# Fitting a helical minibinder to a coiled-coil surface

A surface built from helices poses a mixed chemical problem: hydrophobic side chains lie beside lysines, glutamines and serines, and a partner must cover the former without stranding the latter away from water. Here the surface belongs to a coiled coil domain-containing protein from Betaproteobacteria, and the partner is a 63-residue minibinder.

Target: MSKKDEYFATMESQIKKWDTEVDKLRAKSEQAGAEARAKFDEQLKAMRASRDAANKKLQEMRAASESAWQHMQAGMDSAWTSMKNALDKASSQFKK

Starting binder: SLEELEEDLEEAEEALEEAKERLRRAPPSREGRADNEYLAAKFVYYIYKYLYEMEKEEEERRQ

Predicted structure:
């Protein structure tokens, strides 16, 4: 398996995990009542828009040449680390 | 705690503003990286905004 193939498998798995965590956040906000839910809808939409943008960038990397995708990988790794840290905090917030 | 989430939210807001500025000033060789960083900063900001507001709602219920 090439490094590109390994990277894609990992990122696709993590994006699916990302979808799961955002769904948990949505479910939590729905339990907070209708008025509170409206406040959280903006945040949830923005999270999904970022997820959609990340998935689009992943598909662009899949189509890219070997040298181009490696350059894109460095920027994506940085972005991914930040997003993962935020999701980890969200998960820890709800484990209690 | 609400205080920790408030600090995290403030840091995320600052990082978002910095990422916007870096993207605006980015030369062509760095536009891809700057765009990815802006995307991530937005996601992080909205996650912490959600967490802060949710914790604040929960604290109000306990009062």
């Amino acid at each position: 398996m090439s490094k590109k193939d390994e990277y894609f498998a990992t990122m696709e798995s993590q994006i699916k995990k990302w979808d799961t965590e955002v769904d948990k956040l949505r479910a939590k906000s729905e339990q907070a009542g209708a008025e509170a839910r409206a406040k959280f809808d903006e945040q949830l939409k923005a999270m999904r828009a970022s997820r959609d943008a990340a998935n689009k960038k992943l598909q662009e990397m899949r189509a890219a040449s070997e040298s181009a995708w490696q350059h894109m990988q460095a920027g994506m790794d940085s972005a991914w680390t930040s997003m993962k840290n935020a999701l980890d905090k969200a998960s820890s917030q709800f484990k209690k | 705690s609400l205080e920790e989430l408030e600090e995290d939210l403030e840091e995320a807001e600052e990082a978002l503003e910095e990422a916007k500025e870096r993207l605006r000033r980015a030369p062509p060789s760095r536009e891809g990286r700057a765009d990815n960083e802006y995307l991530a900063a937005k996601f992080v900001y909205y996650i912490y905004k959600y967490l802060y507001e949710m914790e604040k709602e929960e604290e109000e219920r306990r009062q």

All structures and binding effects here are computational estimates that experiments would have to confirm. Every swap is in the binder, and each mutant is built on and compared with the baseline, the best design so far.

## The contact face of the second helix

Leu39Val with Met54Arg ranks lower than the starting design. Binder Leu39 originally rests against target Ser50, Ala53, Ala54 and Lys57, and binder Met54 against target Lys28, Ser29 and Phe40. The mutant cannot be placed reliably, so shorter reach and an ill-suited charge are only possible causes.

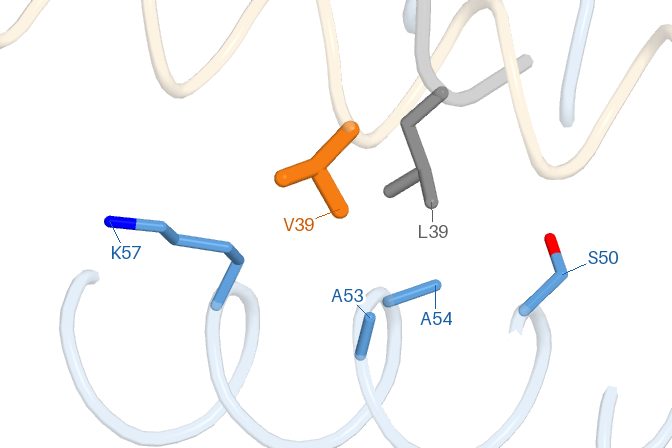
Leu39Val is shown with the old side chain gray, the new one orange, and target Ser50, Ala53, Ala54 and Lys57 blue. These views use one predicted model apiece and draw its polar contacts as dashes; a bond that most other predictions lack is treated as absent in the text.

Lys42Ser with Tyr50Glu gives a far poorer predicted binder. Binder Lys42 only grazes the target, but Tyr50 sits among target Leu25, Phe40, Leu44 and Met47, hydrogen bonding to the backbone of Leu25 and Ser29. No dependable complex emerges; a carboxylate would plausibly be costly to bury in this pocket.

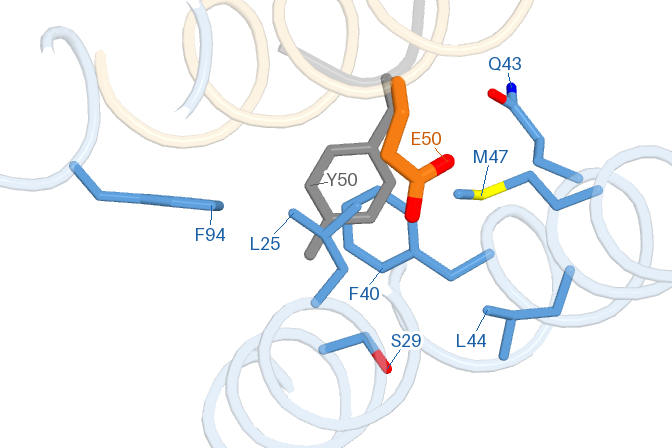
Tyr50Glu is shown among target Leu25, Phe40, Leu44 and Met47.

With Ser29Glu and Leu39Ala, the modelled interaction gets much weaker. Binder Ser29, in a loop, hardly reaches target His71, so trimming the well-engaged leucine to a methyl group seems the likelier cause, although the mutant's placement is uncertain.

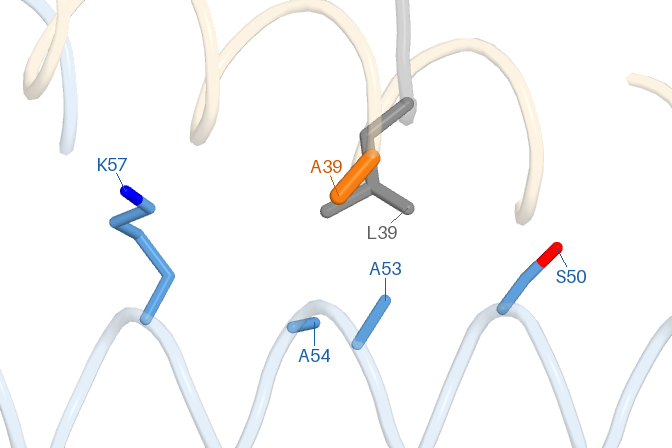
Leu39Ala faces target Ser50, Ala53, Ala54 and Lys57.

The mutant combining Asn36Asp and Tyr46His ranks higher. Aspartate turns a hydrogen bond with target Lys57 into a salt bridge and also bonds to the backbone of target Met76. Histidine keeps contact with target Ala46 and gains a hydrogen bond to target Gln43. Either may outweigh the loss of binder Glu57's salt bridge with target Lys39. Both swaps enter the baseline.

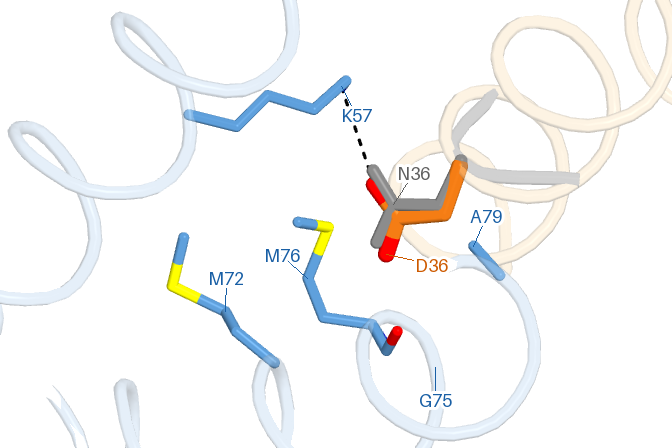
Asn36Asp lies beside target Lys57, Gly75 and Met76.

Leu39His plus Tyr50Gln ranks far lower than this new baseline. The geometry is unresolved, but both swaps bring polar groups to largely nonpolar contacts, where they may shed water without compensation.

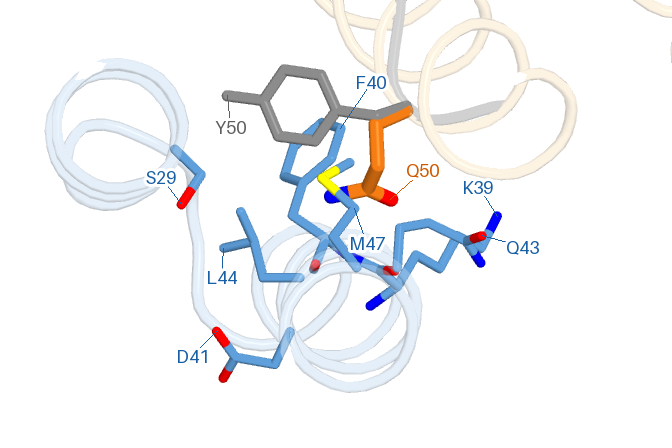
Tyr50Gln is overlaid on the earlier design's pose, near target Phe40, Gln43, Leu44 and Met47.

Ile47Val and Glu53Leu together make a better predicted binder. Valine retains isoleucine's contacts with target Met47 and Ala86. Leucine removes a charge beside target Phe40 and also reaches target Lys39, plausibly a better match for an aromatic neighbour, though neither swap is tested alone. Binder Glu58 loses its salt bridge with target Lys28. Both swaps are carried forward.

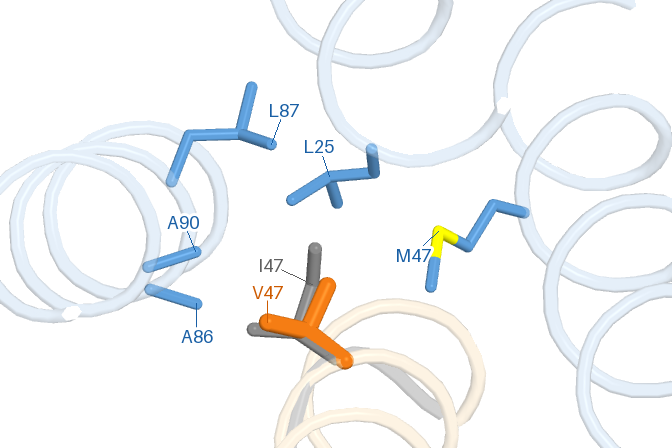
Ile47Val appears with target Met47, Ala86 and Leu87.

## The start of the helix and the pocket by target Phe40

Gly32Glu with Ala40Ile makes the modelled interaction much weaker. The glutamate lands near target Glu60, a like charge. Isoleucine extends beyond target Ala79 to Trp80 and Met83, yet binder Asp36 loses its bond to the target Met76 backbone. Repulsion, or bulk that displaces the helix, could cancel the added contact.

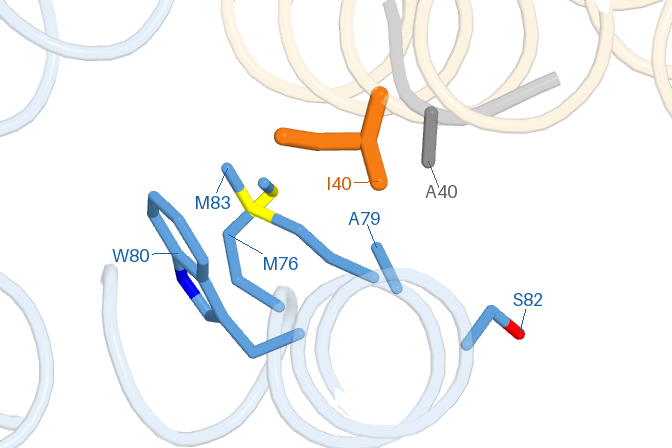
Ala40Ile faces target Ala79, Trp80 and Met83.

A mutant carrying Asp36Asn, Lys42Phe and His46Arg ranks lower. Asparagine bonds to the backbone of target Met72 and Ala74 but gives up the salt bridge with Lys57. Phenylalanine reaches target Ala46, arginine preserves histidine's contacts, and binder Leu39 loses a backbone hydrogen bond to target Ser50. No single cause stands out.

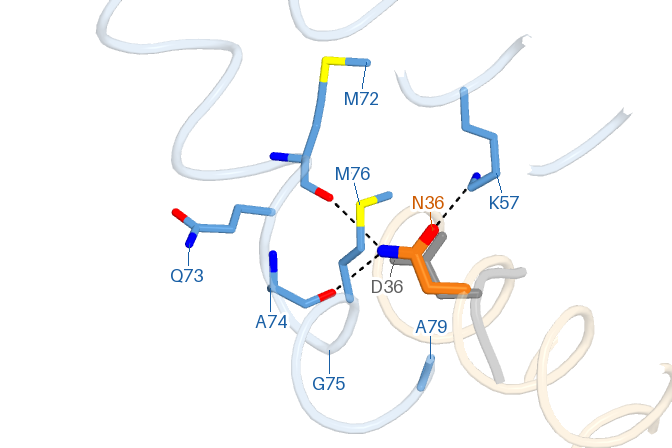
Asp36Asn is drawn with target Lys57, Met72, Ala74 and Met76.

Ala40Tyr, Tyr50Trp and Met54Leu yield a far poorer predicted binder. No trustworthy arrangement is found. Larger rings might crowd target Ala79 and the pocket by target Phe40, while branched leucine may fit less readily than flexible methionine.

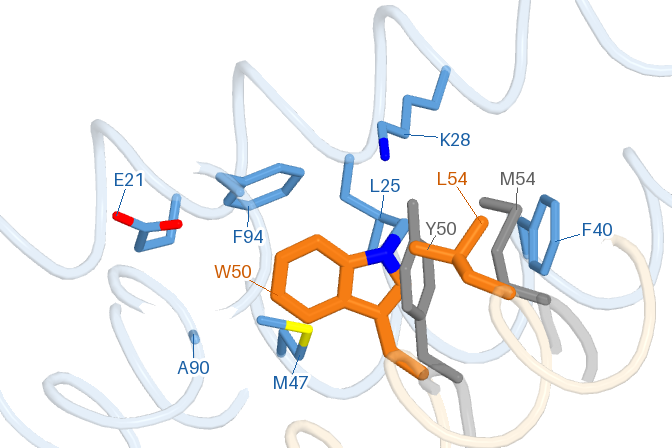
Tyr50Trp and Met54Leu appear with target Leu25, Lys28, Phe40 and Phe94.

With Asp36His, Tyr50Phe and Glu57Arg, the design ranks far lower. Histidine loses both the salt bridge to target Lys57 and the bond to the Met76 backbone, and nearby binder Leu39 loses contacts too. Phenylalanine stays in the pocket without tyrosine's hydrogen bond, while arginine touches target Ala36. The disruption around binder position 36 may matter most.

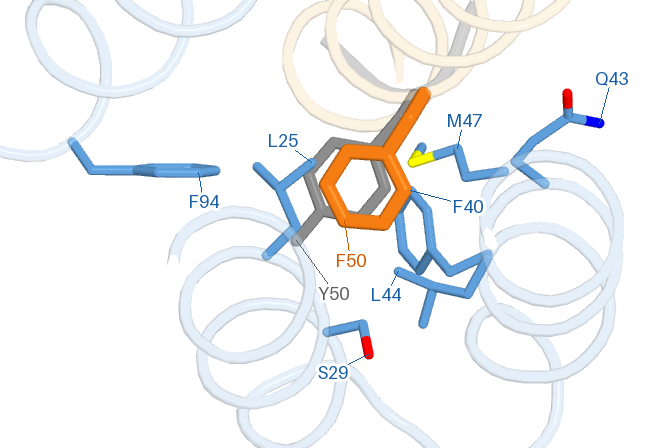
Tyr50Phe sits among target Leu25, Ser29, Phe40 and Met47.

The modelled interaction gets stronger with Leu39Ile, Lys42His and Tyr50Leu. Isoleucine covers much the same patch as before, and histidine engages target Ala46 and hydrogen bonds to target Ser50, which lysine only brushed. Binder Leu50 meets target Leu25, Phe40, Gln43 and Leu44, suggesting that the pocket can do without a ring or hydroxyl. The gain belongs to the set, and all three join the baseline.

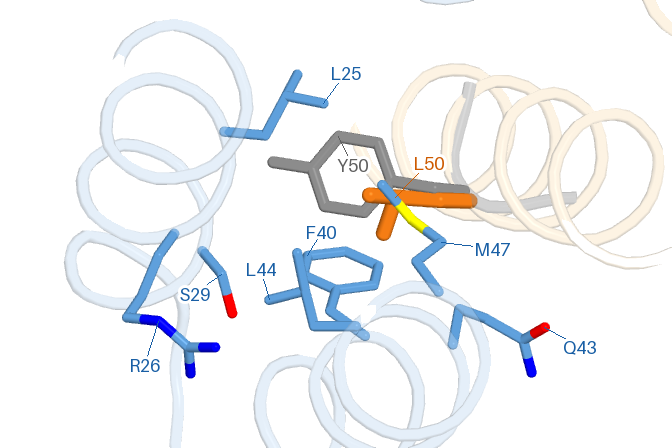
Tyr50Leu is shown with target Leu25, Phe40, Gln43 and Leu44.

Val44Phe, Tyr48Arg and Leu50Val rank far lower. The complex is too uncertain to read, but each swap carries a risk: extra bulk against target Ser82 and Ala86, positive charge beside target Lys89, and shorter reach into the pocket.

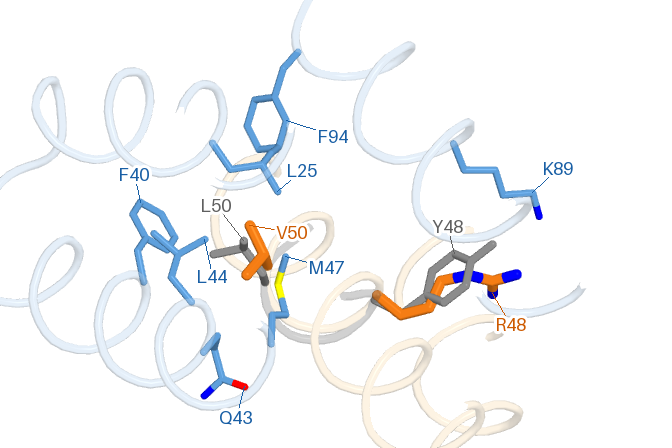
Leu50Val and Tyr48Arg appear with target Leu25, Phe40, Leu44 and Lys89.

## The flanking lysines and the centre

Pro27Ser with Gly32Ser leaves the ranking essentially unchanged. Binder position 27 makes no lasting target contact with either residue. Binder Ser32 keeps the backbone hydrogen bond to target Lys57 and adds another through its side chain, perhaps merely replacing a bond to water. The baseline stays.

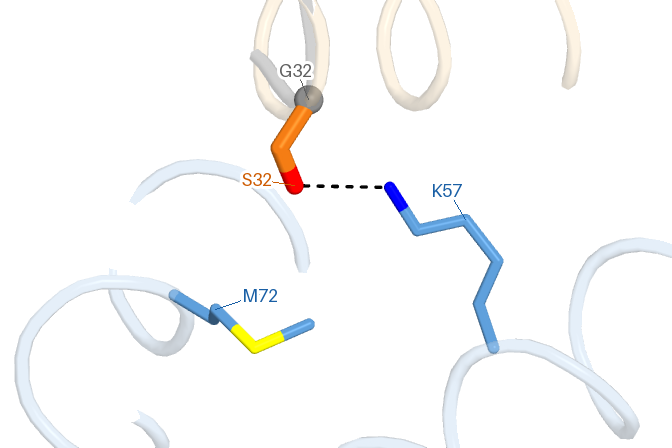
Gly32Ser lies near target Lys57 and Met72.

Tyr48Glu and Met54Phe give a comparable predicted binder. Glutamate trades a hydrogen bond with target Lys89 for a salt bridge, and phenylalanine meets the same target residues as methionine, including Phe40 and Phe94. These look like even exchanges, and neither is kept.

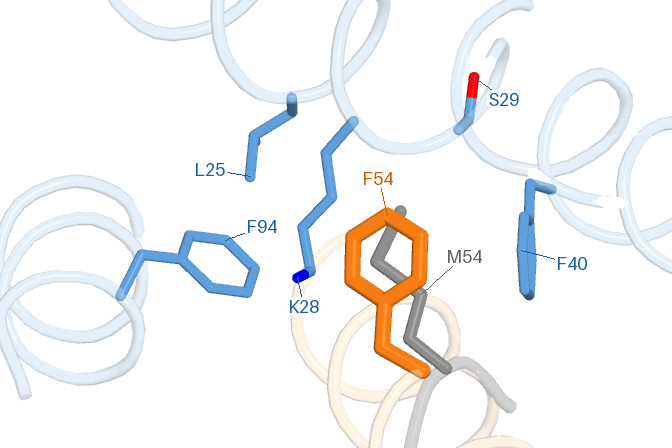
Met54Phe faces target Lys28, Ser29, Phe40 and Phe94.

Phe43Ile with Leu51Met weakens the modelled interaction. Binder Phe43 spans target Trp18, Met47, Met83 and Leu87; isoleucine picks up target Arg51 but loses Met47 and Leu87, probably filling this hydrophobic centre less well. Methionine exchanges target Phe94 for the more polar Lys89 and Gln93, which may also contribute.

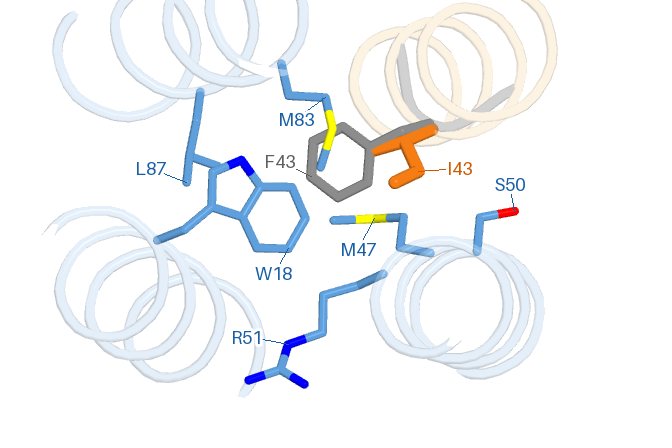
Phe43Ile sits among target Trp18, Met47, Met83 and Leu87.

The combination of Asp8Glu, Asp35Ser and Asp36Asn ranks about level and is not adopted. Both salt bridges to target Lys57 disappear. However, serine hydrogen bonds to that lysine, asparagine bonds to the target backbone at Met72 and Ala74, and Glu8 on the binder's first helix pairs with target Lys89. Gains and losses may balance.

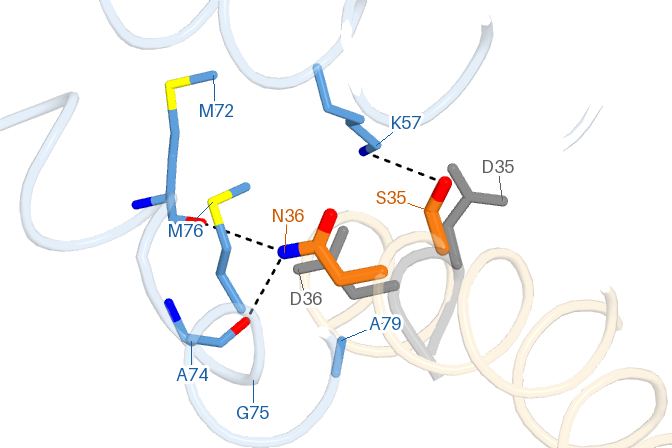
Asp36Asn and Asp35Ser appear with target Lys57, Met72, Ala74 and Met76.

Ile39Lys plus Ala40Leu is a far poorer predicted binder. Of isoleucine's partners, lysine retains only target Ala53. Leucine reaches target Met76 and Trp80, but binder Asp35 loses its salt bridge and Asp36 its bond to the target backbone. As with Ala40Ile, bulk may unseat neighbouring polar contacts.

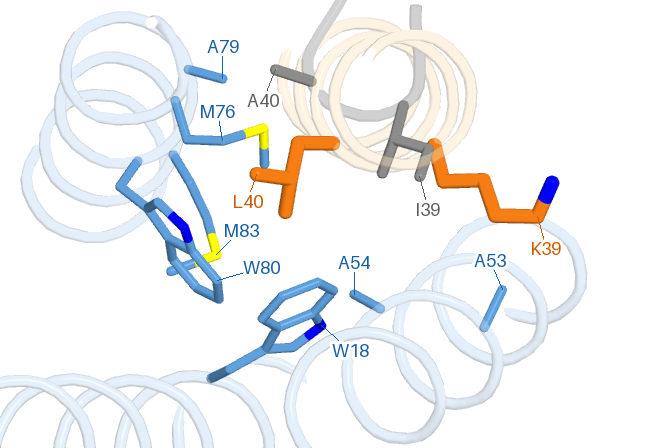
Ala40Leu and Ile39Lys are drawn with target Ala53, Met76, Ala79 and Trp80.

His42Tyr, His46Asn and Tyr48Arg leave the modelled interaction much weaker. Contact with target Ala46 survives, but these side chains lose their hydrogen bonds to target Ser50, Gln43 and Lys89, respectively. Arginine also sets a positive charge near that lysine, probably compounding the loss.

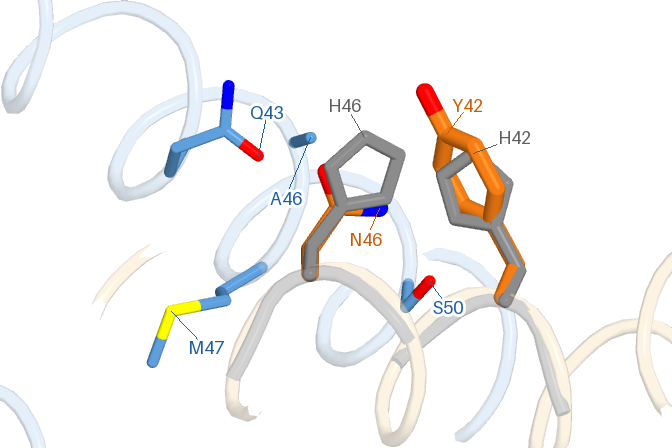
His46Asn and His42Tyr face target Gln43, Ala46 and Ser50.

His46Gln with Glu57Trp ranks far lower. In the baseline, binder His46 bonds to target Gln43, and binder Glu57 lies against target Ala36 and Phe40. The mutant has no reliable placement, so contacts cannot explain the drop.

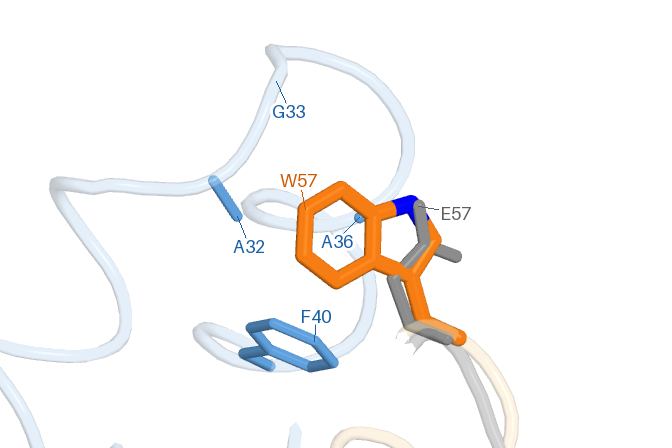
Glu57Trp is overlaid on the earlier design's pose, near target Ala36 and Phe40.

## The whole interface

The best design carries Asn36Asp, Leu39Ile, Lys42His, Tyr46His, Ile47Val, Tyr50Leu and Glu53Leu. It ranks far higher than the start, and its interface is predicted with confidence.

Final binder: SLEELEEDLEEAEEALEEAKERLRRAPPSREGRADDEYIAAHFVYHVYKLLYLMEKEEEERRQ

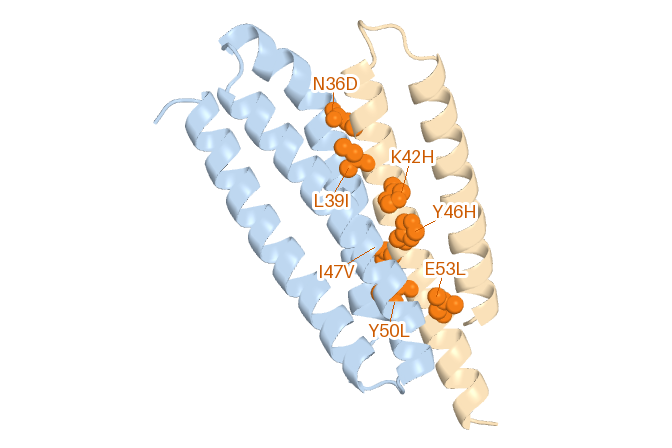
The final complex shows the target in pale blue and the binder in pale orange, with side chains changed from the start as orange spheres.

The predictions favor a hydrophobic stripe along the binder's second helix: isoleucine or leucine at 39, phenylalanine at 43, valine at 44, valine or isoleucine at 47, leucine at 50 and 53, and methionine or phenylalanine at 54. Position 40 appears best left as alanine, since every mutant enlarging it ranks far lower.

Beside this stripe they favor matched polar groups: binder Asp36 for target Lys57 and the nearby backbone, binder His42 and His46 for target Ser50 and Gln43, and tyrosine or glutamate at binder position 48 for target Lys89.

Because swaps always come in groups, these preferences remain inferences. On that footing, the predictions argue against short, charged or strongly polar side chains at binder positions 39 and 50, and against like charges beside target Glu60 or Lys89.